Designing a nanobody against a winged helix-turn-helix protein

The target is a winged helix-turn-helix domain-containing protein from Betaproteobacteria, possibly one domain of it: MPSQRTARVGAQAVDLTVTEFNLLEYLLRNADRAVSKDDLSLQVLGRPRMPYDRSLDVHVGNLRQKLSAAGAPESMIATVWGFGYRLDAQQAE

The starting nanobody, numbered sequentially along its chain: DVQLQASGGGSVQAGGSLRLSCVASQNILLFRSIGWYRQVPGSQRERVALINSALTLLAGSVEGRFTISRDNAKNSIYLQMNNLKPEDSAVYYCRAWKSGGYWGQGTQVTVSS

In silico complex, binder last:
Amino acid sequence: MPSQRTARVGAQAVDLTVTEFNLLEYLLRNADRAVSKDDLSLQVLGRPRMPYDRSLDVHVGNLRQKLSAAGAPESMIATVWGFGYRLDAQQAE
Amino acid sequence: DVQLQASGGGSVQAGGSLRLSCVASQNILLFRSIGWYRQVPGSQRERVALINSALTLLAGSVEGRFTISRDNAKNSIYLQMNNLKPEDSAVYYCRAWKSGGYWGQGTQVTVSS
Repeated sequence: MPSQRTARVGAQAVDLTVTEFNLLEYLLRNADRAVSKDDLSLQVLGRPRMPYDRSLDVHVGNLRQKLSAAGAPESMIATVWGFGYRLDAQQAE
Repeated sequence: DVQLQASGGGSVQAGGSLRLSCVASQNILLFRSIGWYRQVPGSQRERVALINSALTLLAGSVEGRFTISRDNAKNSIYLQMNNLKPEDSAVYYCRAWKSGGYWGQGTQVTVSS
């Protein structure tokens, strides 16, 4: 039986994969501060980021789609070009 | 310097409920996030729940049974724990994330079968 991992945007539940949950948790701990792709790969994916590795970007895209479908603003997870990603908690208000 | 005071632990039978409280020494809107962790002796502390203004997260093991909430006017967060099981027995800690992570004092939860 797969274990469920849940985020909530307001009252709306969002079911996440293990990787999406860990990604969101790490961004949430660092809300409003940009986190590098290197840190996210190491801390969330468990491996150093290699050139042309797009897997982190795919996970972020999937996470964005799930949160947006639950009513989160599309800007909630911002891309910081050339660096990484940031969860913008203040825009959720 | 962040200080956190957790309370509300106690002993209950399986199936029971408890409500934990954590009061912060600062406006909790200044934190990146705040939440609950728990620890069984001999194990690492595990994440139970996190909350900020954007969303909440709950560990899968407590989904559907625990609810995290906050009261900004009281600088407090709460963990409503329903349908408690013996495996929920642990010391529960609140933790706030600002520049780093800050721990509160623990509150013991004991669930007897």

All structures and binding outcomes here are computed predictions, and none comes from an experiment.

Are R32P in CDR1 and L55V in CDR2 harmful or helpful to the complex? Prediction: roughly neutral. Binder Arg32 lies against target residues 29 to 33, close to the like-charged Arg33. Proline removes that charge but loses a hydrogen bond, packing against target Ala31, Asp32 and Ala89. Binder position 55 trades target Leu24 and Leu28 for Met76. Gains and losses may cancel, and the starting design remains the parent sequence.

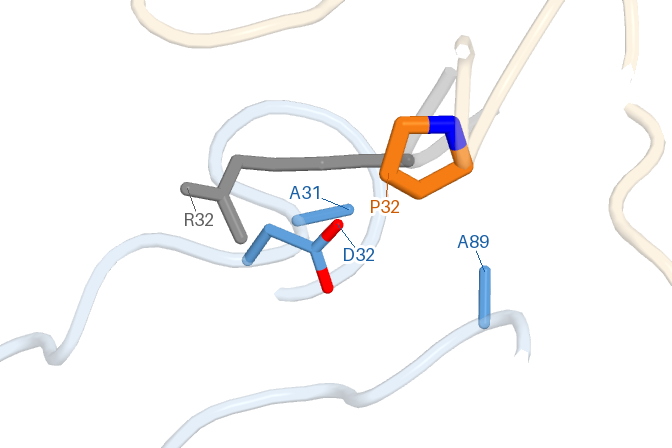
R32P near target Ala31, Asp32 and Ala89, with the old binder overlaid on the new pose, the old side chain gray, the new orange and the target blue. Dashes in these pictures mark polar contacts in a single prediction; the discussion ignores those that don't recur across predictions.

Do L55A, T56S and the CDR3 replacement W97F help or hurt? Prediction: they help. Binder Ala55 gives up packing against target Leu24 and Leu28, while Ser56 keeps the backbone hydrogen bond to target Arg8 and Phe97 still rests on target Arg29. The contacts do not explain the gain. This becomes the parent sequence.

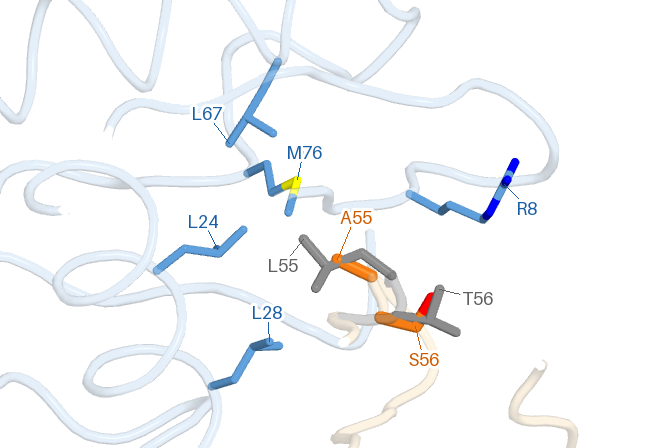
L55A and T56S with target Arg8, Leu24, Leu28 and Met76.

Is binding impaired by S33T, S53G and S99G? Prediction: yes, it is impaired. Binder Thr33 adds packing on target Leu28, and Gly99 gains a backbone hydrogen bond to target Asp32. However, Gly53 loses serine's hydrogen bond to target Ala89, and binder Arg32 loses much of its packing. These losses may outweigh the gains, and the replacements are dropped.

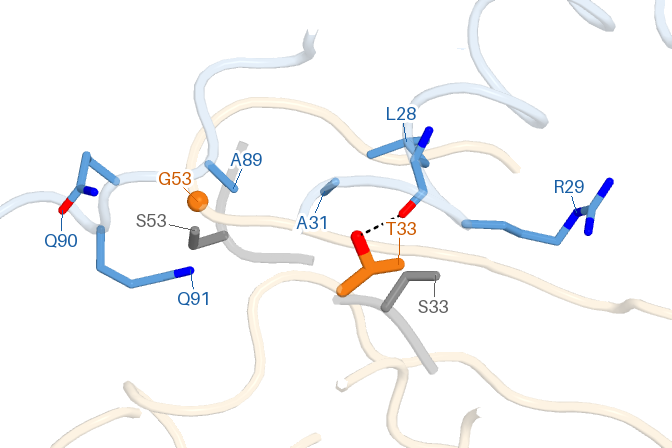
S33T and S53G with target Leu28, Ala31 and Ala89.

Could R32W, A54V, A55E and S56Y cost the binder some of its grip? Prediction: yes, the grip loosens greatly. The binder adopts a different pose, with Trp32 on target Arg47 and Glu55 against target Met50, Pro51 and Tyr52. Val54 has no lasting contact, and Tyr56 loses the bond to target Arg8. A charge at position 55 may suit the original greasy patch poorly. The parent sequence stands.

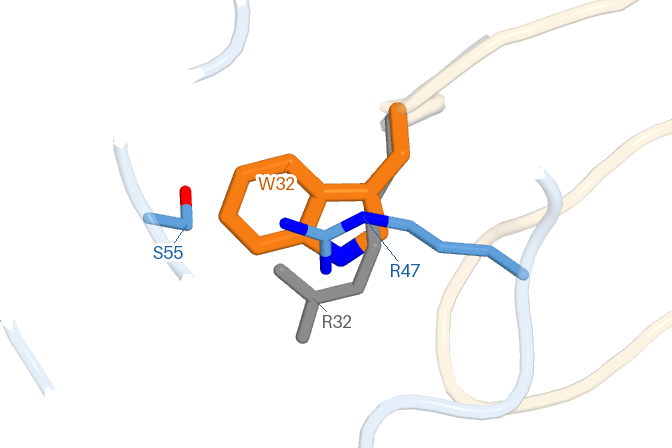
R32W with target Arg47 and Ser55, the old binder overlaid on the new pose.

Does the variant with R32K, S56T, L57I and L58Y hold the target more tightly? Prediction: seemingly not; it fares far worse. In the parent sequence, binder Leu57 nestles among target Ala7, Phe21, Leu24, Glu25 and Leu28, flanked by backbone bonds from positions 56 and 58. The variant cannot be placed reliably, so contacts offer no explanation. It is discarded.

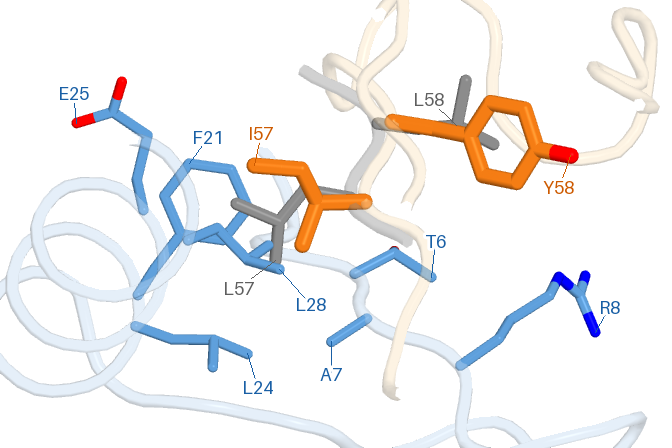
L57I and L58Y with target Thr6, Arg8, Phe21 and Leu28.

Are A54I and S99G harmful or helpful? Prediction: harmful. Binder Ile54 keeps alanine's packing on target Met76 and Ala89 and adds a backbone hydrogen bond with target Gly10. Gly99, where serine had no lasting contact, bonds to target Arg33. These gains do not explain the decline, though glycine may make CDR3 too flexible. Neither replacement is kept.

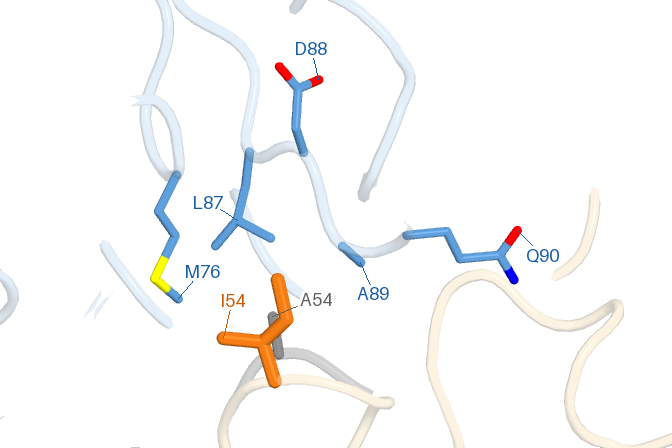
A54I with target Met76, Leu87 and Ala89.

Do R32P, S33T and A55V help or hurt? Prediction: they help. Binder Pro32 settles on target Ala31 and Asp32, removing the like-charge pairing. Thr33 keeps its hydrogen bond to target Leu28 and adds packing there, while Val55 reaches target Leu24, Leu28 and Met76, where alanine made little contact. The pose shifts and binder Leu58 loses its bond to target Thr6, but fuller hydrophobic packing plausibly compensates. This becomes the parent sequence.

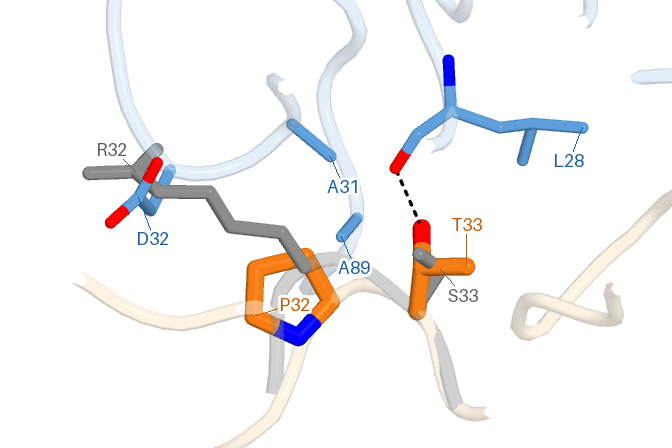
R32P and S33T with target Leu28, Ala31 and Asp32, the old binder overlaid on the new pose.

Is binding impaired by A54I and L57I? Prediction: not at all; it is enhanced. Binder Ala54 only skims the target in this pose, whereas isoleucine packs against target Ala72, Pro73, Met76 and Ala89 and forms a backbone bond with Gly10. Binder Ile57 keeps leucine's neighbors. Both replacements appeared in losing variants, so context seems to matter. Both enter the parent sequence.

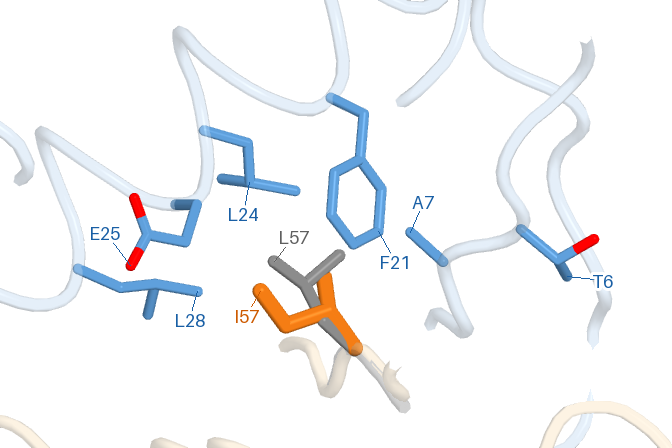
L57I with target Ala7, Phe21, Leu24, Glu25 and Leu28.

Could N52R, L58G and F97S cost the binder some grip? Prediction: yes, a great deal, and no dependable pose emerges. Binder Asn52 had packed against target Leu28 and Ala89, where arginine may be too large. Serine removes the ring that covered target Arg29, and glycine may loosen a stretch that only brushed target Thr6 and Phe21. The parent sequence stands.

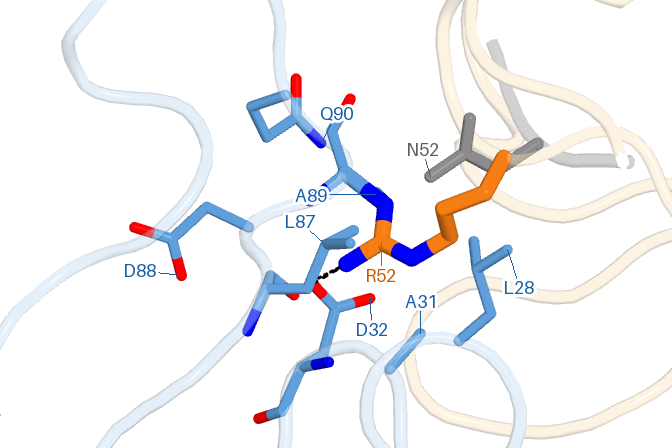
N52R with target Leu28, Ala31, Leu87 and Ala89.

Does the variant with S56G and L58I hold on more tightly? Prediction: seemingly not; its grip loosens. Binder Gly56 retains the backbone bond with target Arg8, and Ile58 makes as little contact as leucine. Binder Val55 exchanges target Leu28 for Val9. Glycine's flexibility might be costly, but the contacts give no clear cause. The variant is dropped.

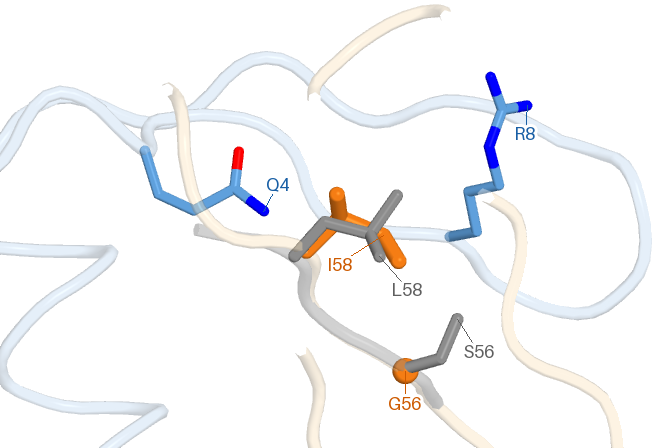
S56G and L58I with target Gln4 and Arg8.

Are I34V, S53G, L58Y and K98R harmful or helpful? Prediction: helpful. Binder Tyr58 restores the backbone bond with target Thr6 and packs against Arg8, whose flat, charged group suits an aromatic ring. Binder Gly60 bonds to target Gln4, and binder Glu63 forms a salt bridge with target Arg8. Positions 34, 53 and 98 make little or no contact before or after. Longer pairing along the target's strand may explain the gain, although no replacement is isolated. This becomes the parent sequence.

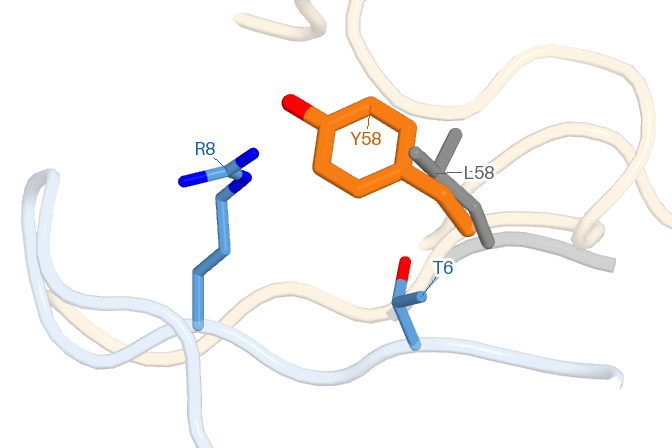
L58Y with target Thr6 and Arg8.

Do L50N, Y58W and F97Y help or hurt? Prediction: they hurt badly. Binder Trp58 and Tyr97 keep their predecessors' contacts, but Asn50 loses leucine's light touch on target Glu25, Leu28 and Arg29, and binder Gly60 loses its bond to target Gln4. A polar residue beside the hydrophobic patch may contribute, though these changes hardly explain so large a decline. None is kept.

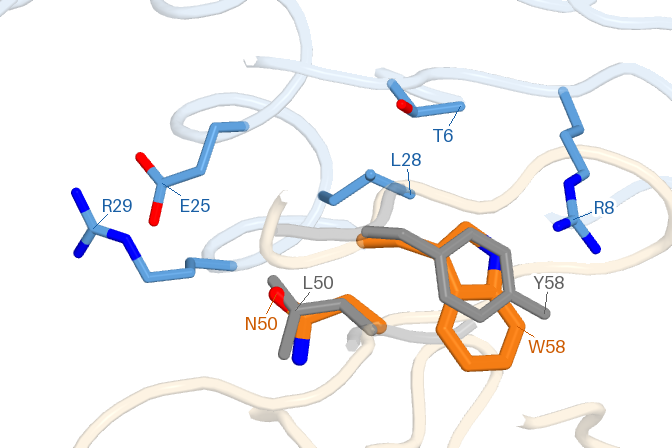
Y58W and L50N with target Thr6, Arg8, Glu25, Leu28 and Arg29.

Is binding impaired by N52S and G101S? Prediction: no, it is preserved. Binder Ser52 only grazes target Leu28 and Ala89, where asparagine packed, and position 101 remains without lasting contact. Binder Ser99 loses a hydrogen bond to target Asp32. A smaller polar residue seems tolerable at position 52, but the parent sequence is unchanged.

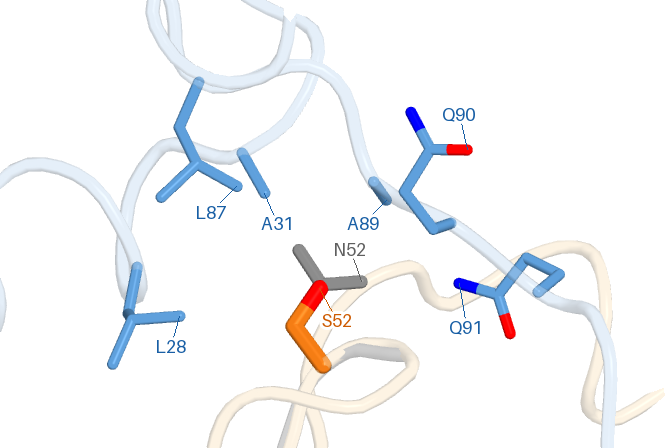
N52S with target Leu28, Ala31, Ala89 and Gln90.

Could P32I, I57M and S99E cost the binder some grip? Prediction: yes, the grip loosens sharply. Binder Ile32 trades target Asp32 for Ala89, Met57 keeps isoleucine's neighbors, and binder Gly60 loses its bond to target Gln4. Glu99 keeps the backbone bond to target Asp32 but brings a negative charge near it. Repulsion and lost rigidity are possible causes. The variant is discarded.

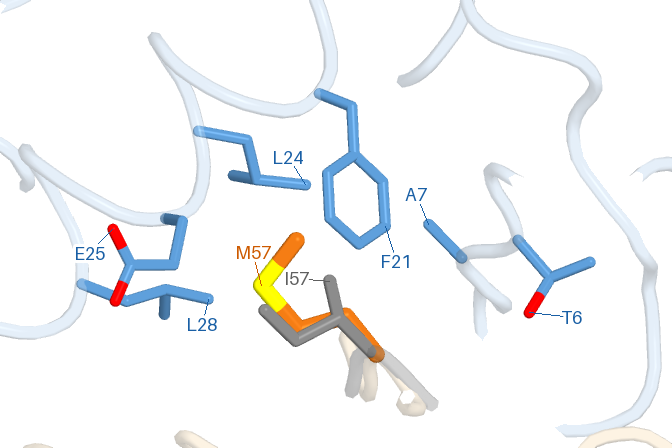
I57M with target Ala7, Phe21, Leu24 and Leu28.

Does the variant with L50N, G53D, I54V and S56K hold on more tightly? Prediction: seemingly not; its grip is far looser. Binder Val54 packs against target Ala72, Pro73 and Met76 but loses the Val9 contact and Gly10 bond. Lys56 keeps its backbone bond with target Arg8, which its charge may repel. Binder positions 50 and 53 still make only faint contact. The parent sequence stands.

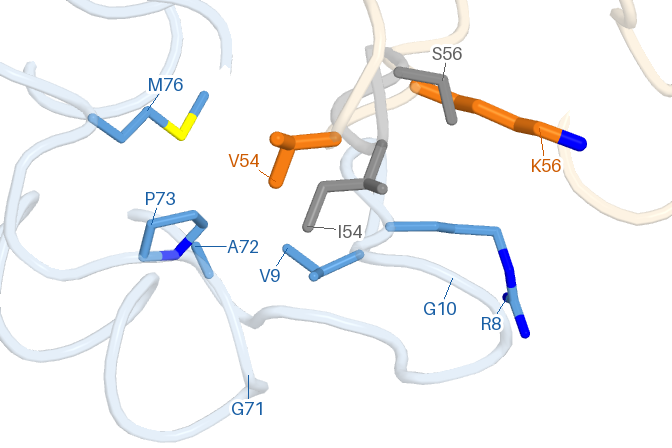
I54V and S56K with target Arg8, Val9, Gly10 and Met76.

Are T33N, G53D, I57N and F97W harmful or helpful? Prediction: very harmful, with no trustworthy pose. Binder Thr33 and Ile57 had both packed against target Leu28, Phe97 lay on target Arg29, and Gly53 made little contact. Polar asparagine plausibly suits the hydrophobic pocket around position 57 poorly, though any of the four could contribute. None is kept.

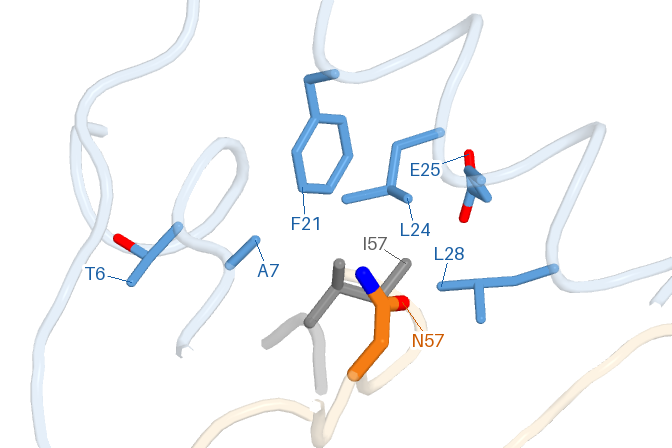
I57N with target Ala7, Phe21, Leu24 and Leu28.

The best design comes from the trial of I34V, S53G, L58Y and K98R. It has a confidently modelled interface and is predicted to bind far better than the start: DVQLQASGGGSVQAGGSLRLSCVASQNILLFPTVGWYRQVPGSQRERVALINGIVSIYAGSVEGRFTISRDNAKNSIYLQMNNLKPEDSAVYYCRAFRSGGYWGQGTQVTVSS

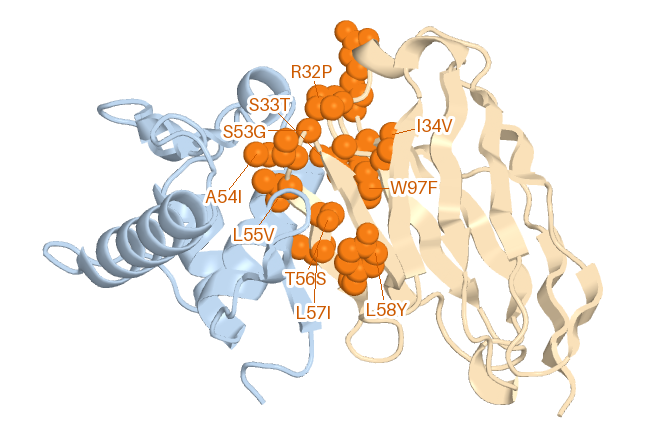
The final complex, with the target pale blue, the binder pale orange and side chains that differ from the start as orange spheres.

For this target, the predictions favor backbone pairing along its strand, with binder positions 54, 56, 58 and 60 meeting target Gly10, Arg8, Thr6 and Gln4. They favor branched hydrophobic side chains beside that pairing: binder Ile54 against target Val9, Val55 against target Leu24 and Met76, and Ile57 among target Phe21, Leu24 and Leu28. Binder Tyr58 and Glu63 give target Arg8 an aromatic ring and an opposite charge, while binder Arg47 pairs with target Glu25. Compact Pro32 and Thr33, a small polar residue at 52 and Phe97 complete the binder's face.

The predictions argue against charges at binder positions 52, 53, 55, 56 and 99, asparagine at 50 or 57, and glycine at 56, 58 or 99. Each was tried only alongside other replacements, so these cautions are inferences.